Mutating a minibinder against a bacterial GOLD domain-containing protein

Target, a GOLD domain-containing protein or one domain of it: MRKTVLLSLLMVFCSFEEGVEIVSLEHSDSCVVDVFKNSAKVDINVGPGVIHVIHHNAYLNCCLDDITLDIKMIGNIIEVYENEIVDEPCRCTCPFRVAFTIKVPSRGFYIMRIYTEGKLVYENGIFVP

Starting binder: DEEYKKRLKKAMENLKKVLEGFDEAKEPYDEFYENLLKGERDKAYPAAFKIFDKLEEAGDEEAYTKAAYLFNSIMQLQ

All structures and outcomes here are computed predictions, with no binding measurements behind them.

1. The first candidate puts histidine in place of Arg41, arginine in place of Tyr45, tyrosine in place of Glu61 and alanine in place of Met75, for a large predicted loss. No reliable binding pose emerges. In the starting binder, Arg41, Tyr45 and the Met75 backbone hydrogen-bond to the target strand spanning Glu123 to Gly125, while Glu61 forms a salt bridge with target Arg107. No single mutation can be blamed, and the starting binder remains the template, the best design so far.

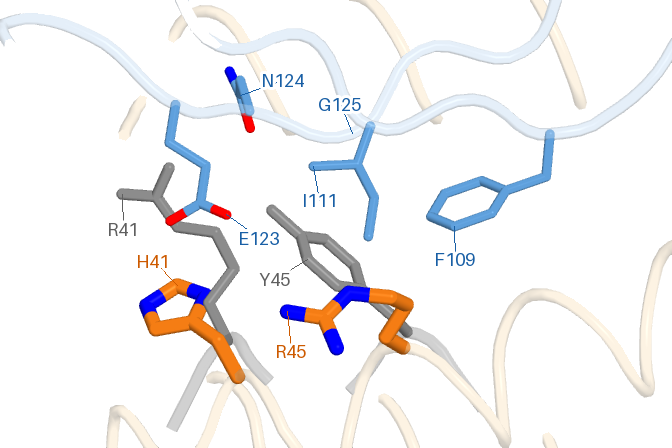
Arginine in place of Tyr45 and histidine in place of Arg41, overlaid on the earlier pose, with old side chains gray, new ones orange and target residues, including Phe109, Glu123 and Asn124, blue. In every panel, a dashed line is a polar contact in that particular model; the discussion ignores those that don't recur across predictions.

2. With aspartate in place of Glu61, the candidate ranks about the same. The shorter acid on helix 4 keeps the salt bridge to target Arg107. Binder Thr65 and Ala68 come to rest against target Pro129, while binder Tyr64 leaves target Phe127. The template is unchanged.

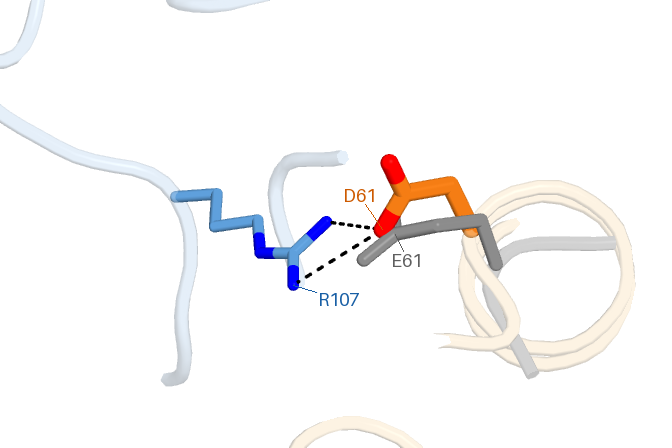
Aspartate in place of Glu61, beside target Arg107.

3. Lysine in place of Arg7 brings no real predicted change. This helix 1 position keeps its positive charge, and neither side chain has a lasting contact with the target. The template retains arginine.

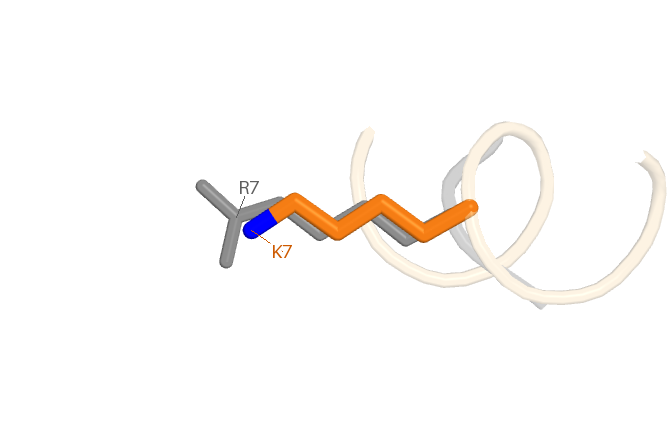
Lysine in place of Arg7, with no target residue near enough to draw.

4. Histidine in place of Tyr29 yields a predicted gain. Neither ring, on helix 2, steadily touches the target, although binder Ala68 now packs against target Pro129. Any effect is presumably indirect, perhaps through how the helices settle together. This candidate becomes the template.

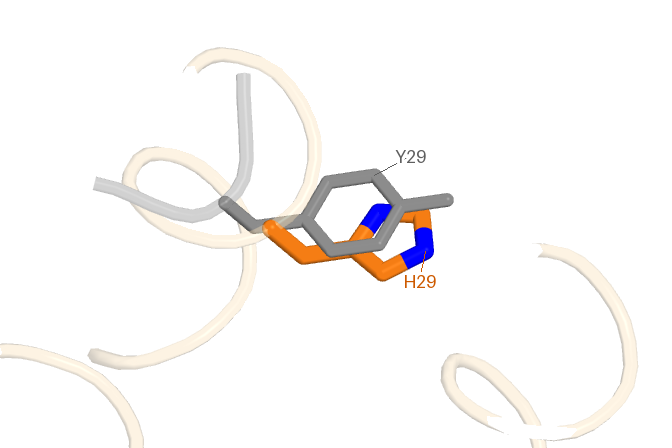
Histidine in place of Tyr29, with no target residue close by.

5. The candidate with isoleucine in place of Ala68 ranks far worse. Alanine's methyl group on helix 4 fits against target Phe127 and Pro129, whereas isoleucine leaves the model without a dependable pose. The site probably lacks room for a branched side chain, so alanine stays.

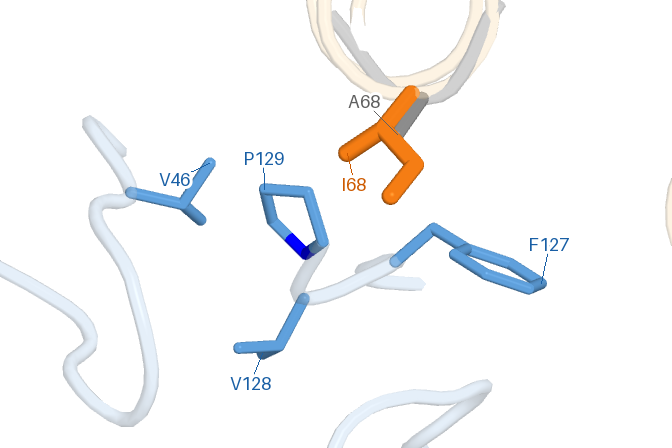
Isoleucine in place of Ala68, overlaid on the earlier pose near target Phe127 and Pro129.

6. With isoleucine in place of Leu55, the design ranks better. Neither isomer holds a contact with the target from this helix 3 position. Packing around target Phe127 does change, with binder Phe49 joining it and binder Tyr64 and Asn72 easing away, but that does not clearly explain the gain. Ile55 is carried forward.

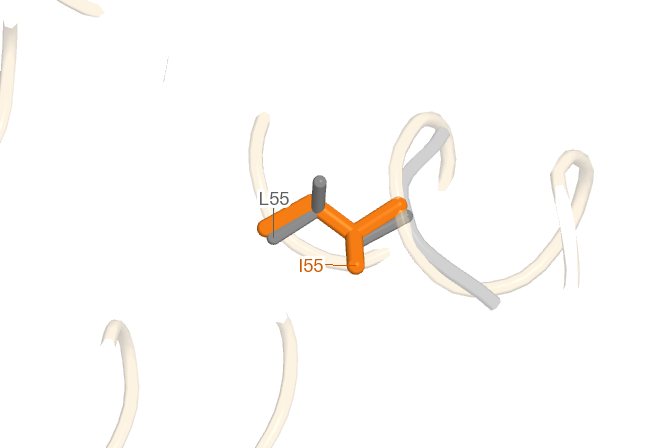
Isoleucine in place of Leu55, with no target residue in range.

7. Isoleucine in place of Tyr45 gives a large predicted loss. From helix 3, tyrosine lies against target Phe109 and Gly125 and hydrogen-bonds to the Gly125 backbone. Isoleucine keeps only the Phe109 contact, and binder Arg41 also loses its bond to the target's Glu123 backbone. Hydrophobic bulk alone seems insufficient here, and the template keeps tyrosine.

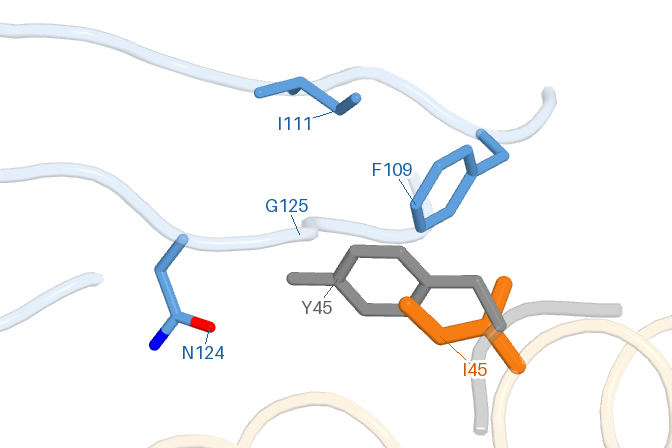
Isoleucine in place of Tyr45, facing target Phe109 and Gly125.

8. Aspartate in place of Glu61, now on the template carrying His29 and Ile55, produces a predicted gain. Both acids pair with target Arg107, so the contacts offer no explanation. Since the same mutation was neutral earlier, its value may depend on the surrounding sequence. Asp61 joins the template.

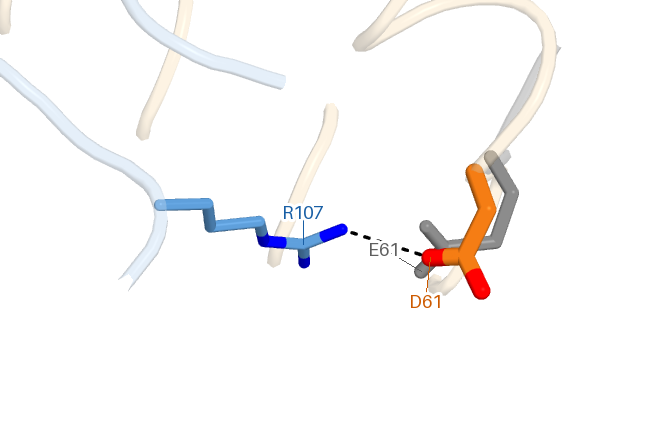
Aspartate in place of Glu61, with target Arg107 alongside.

9. This candidate combines valine in place of Ala48, tyrosine in place of Phe52, tryptophan in place of Tyr64 and histidine in place of Asn72. It ranks far worse, with no trustworthy pose. In the template, Ala48 grazes target Phe127, Phe52 packs against it, Asn72 bonds to its backbone, and Tyr64 contacts target Arg107 and Pro129. Every replacement is larger, so crowding is plausible, though the cause is not isolated. All are discarded.

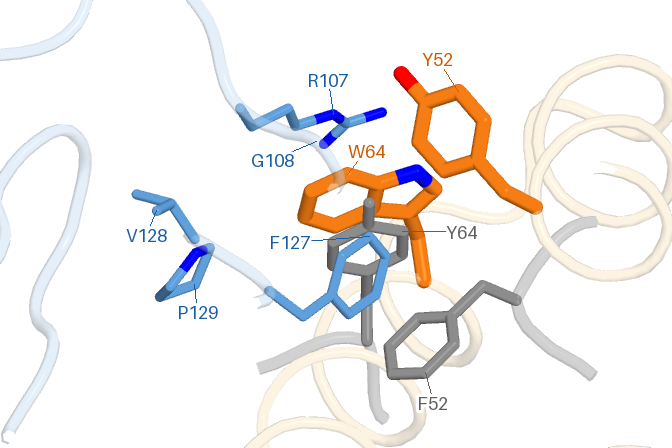
Tryptophan in place of Tyr64 and tyrosine in place of Phe52, near target Arg107, Phe127 and Pro129.

10. A large predicted loss follows from valine in place of Ala68. As with isoleucine, the model cannot place the binder confidently. Even this modest enlargement appears too much for the space beside target Phe127 and Pro129, and Ala68 remains.

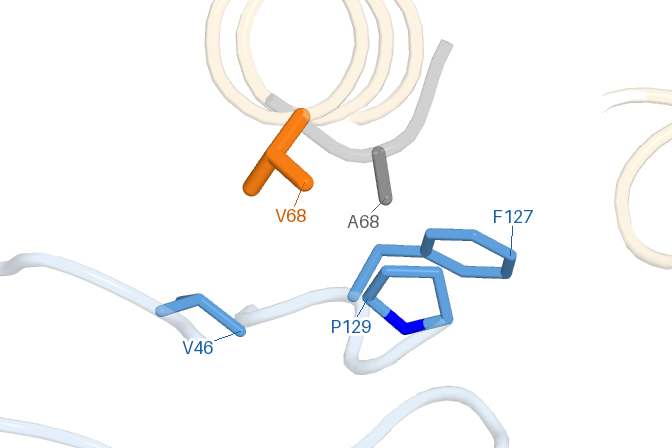
Valine in place of Ala68, near target Val46, Phe127 and Pro129.

11. Histidine in place of Tyr45 ranks far worse. The smaller ring packs against target Phe109 and Ile111 but gives up both the packing and the hydrogen bond at target Gly125. Binder Arg41 also lets go of target Asn124. Taken with the isoleucine result, this suggests that tyrosine's long reach and hydroxyl matter, and the template stands.

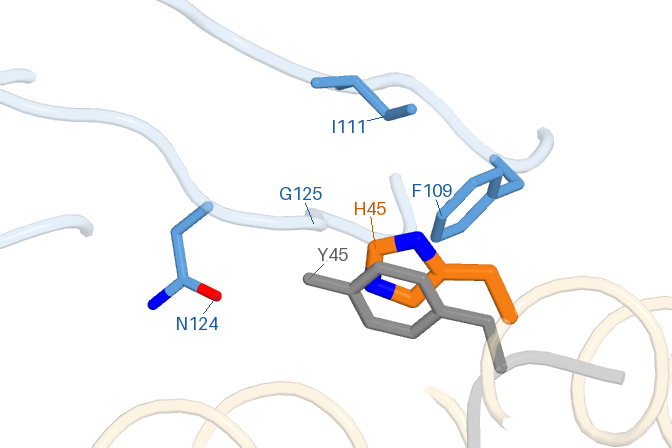
Histidine in place of Tyr45, facing target Phe109, Ile111 and Gly125.

12. Arginine in place of Phe52, glycine in place of Ala68, tyrosine in place of Phe71 and glutamate in place of Met75 together cause a large predicted loss. Tyr71 and Glu75 add hydrogen bonds to the target backbone at Tyr110 and Gly125, respectively. However, Arg52 trades target Phe127 for Phe109, Gly68 only brushes those rings, and binder Tyr45 stops packing against target Phe109 and Gly125. The new bonds apparently cannot offset the disturbed packing, and the candidate is dropped.

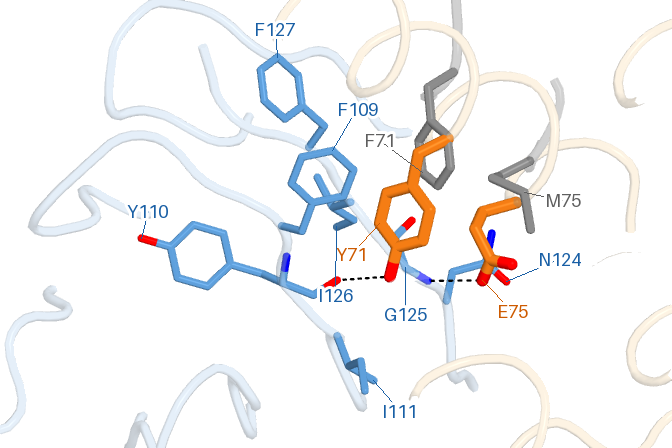
Tyrosine in place of Phe71 and glutamate in place of Met75, near target Phe109, Tyr110 and Gly125.

13. With alanine in place of Asn72, the candidate ranks far worse. On helix 4, asparagine lies against target Ile126 and hydrogen-bonds to the target's Phe127 backbone. A methyl group cannot supply that bond, and no convincing pose remains. The amide likely anchors the helix to the strand, and the template retains it.

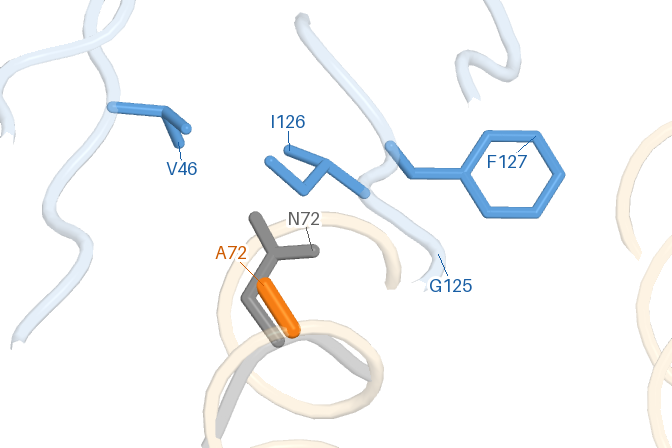
Alanine in place of Asn72, overlaid on the earlier pose near target Ile126 and Phe127.

14. The next candidate has lysine in place of Arg41, phenylalanine in place of both Tyr64 and Asn72, and asparagine in place of Gln76. The predicted loss is large, and the pose is unresolved. The template's Arg41 bonds to target Asn124, and its Gln76 to the target's Ile44 backbone. Removing the Asn72 amide could suffice, as the alanine variant suggests, but the other mutations may contribute. None is kept.

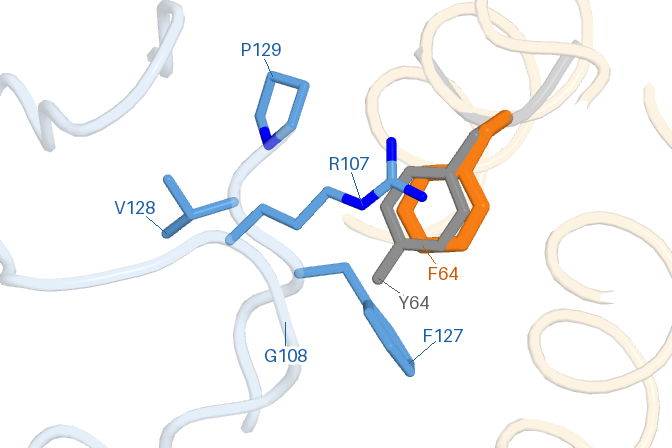
Phenylalanine in place of Tyr64, overlaid on the earlier pose near target Arg107 and Pro129.

15. With glutamate in place of Tyr45, glutamine in place of Glu56, asparagine in place of Phe71 and valine in place of Met75, the design ranks far worse. The binder shifts, bringing Glu45 against target Phe127 and Val75 against target Phe109 and Phe127. Gln56 lacks the salt bridge that Glu56 made with target Arg107, and Asn71 scarcely reaches a surface where Phe71 covered target Phe109, Ile126 and Phe127. Polar side chains probably suit this hydrophobic patch poorly, though the effects cannot be separated. The template holds.

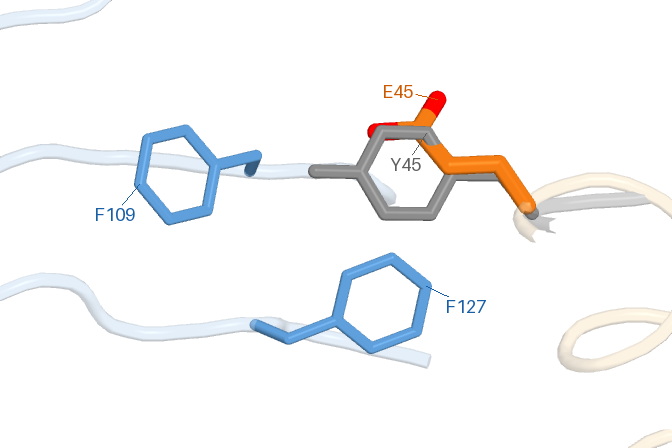
Glutamate in place of Tyr45, with the old binder overlaid on the new pose near target Phe109 and Phe127.

16. Isoleucine in place of both Phe22 and Phe49, methionine in place of Phe32 and alanine in place of Pro46 make for a predicted gain. Only position 49 steadily contacts the target, and its isoleucine keeps target Phe109 while releasing Phe127. Alanine may suit helix 3 better than proline, and the mutations in the loop at 22 and helix 2 at 32 may adjust the binder's own packing. No mutation can be credited alone, and all enter the template.

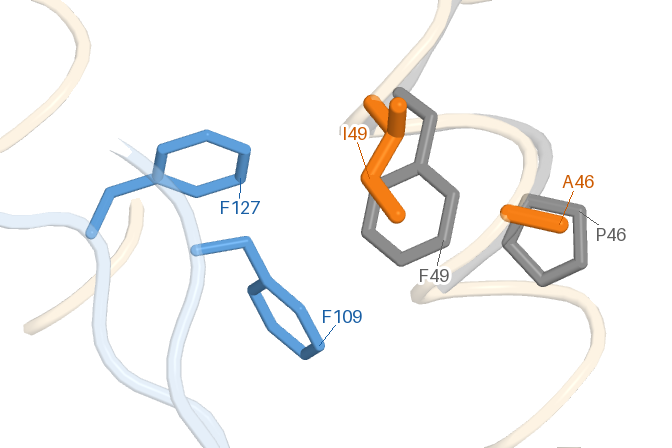
Isoleucine in place of Phe49 and alanine in place of Pro46, near target Phe109 and Phe127.

17. Isoleucine in place of Phe52 leads to a large predicted loss. It still packs against target Phe127 and adds Phe109, while binder Tyr64 gains a bond to the target's Gly108 backbone. Yet binder Glu56, Thr65 and Asn72 lose their packing against target Arg107, Pro129 and Ile126, respectively. The flat ring may seat the helices better than a branched chain, so Phe52 stays.

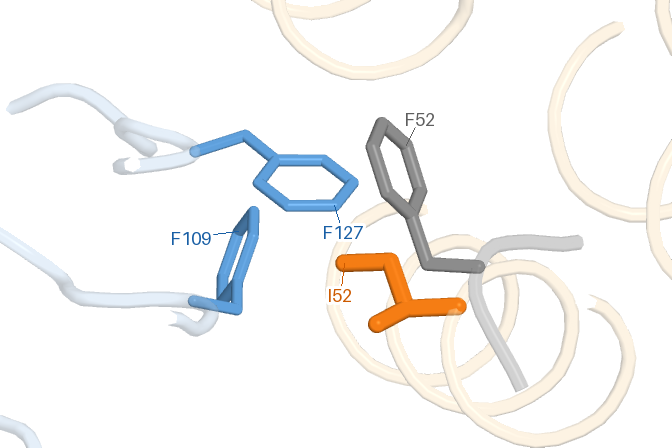
Isoleucine in place of Phe52, beside target Phe109 and Phe127.

The best design is candidate 16, carrying Ile22, His29, Met32, Ala46, Ile49, Ile55 and Asp61. It ranks far better than the starting binder, and its interface is predicted with confidence.

Final binder: DEEYKKRLKKAMENLKKVLEGIDEAKEPHDEMYENLLKGERDKAYAAAIKIFDKIEEAGDDEAYTKAAYLFNSIMQLQ

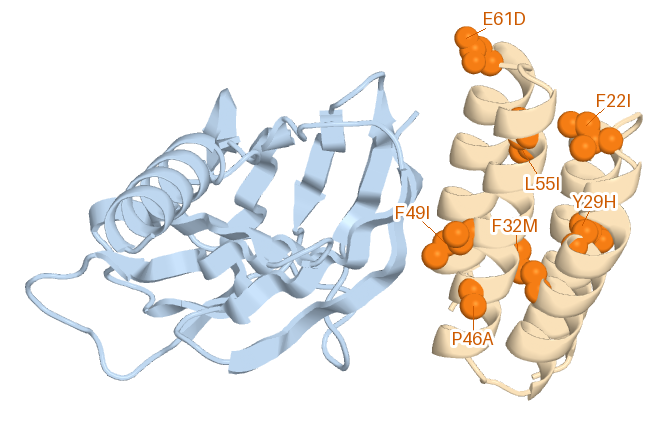
The final complex, with the target pale blue, the binder pale orange and side chains that differ from the start as orange spheres.

Against this target, the predictions favor hydrophobic cover from helices 3 and 4 over the strands bearing target Phe109 and Phe127. On the binder, that means aromatic rings at 52 and 71, a hydrophobic residue at 49 and a small alanine at 68, with Tyr64 and Thr65 against target Pro129 and Tyr69 against target Val46. Binder Tyr45 and Asn72 supply hydrogen bonds to the target backbone, supported by Gln76 and by bonds from Arg41 and the Met75 backbone to target Asn124. Acids at binder positions 56 and 61 complement target Arg107. The single-mutation evidence argues most clearly against enlarging Ala68, shortening Tyr45, removing the Asn72 amide or exchanging the Phe52 ring for a branched chain. The predicted gains come with these anchors intact, mostly from mutations outside the contact surface.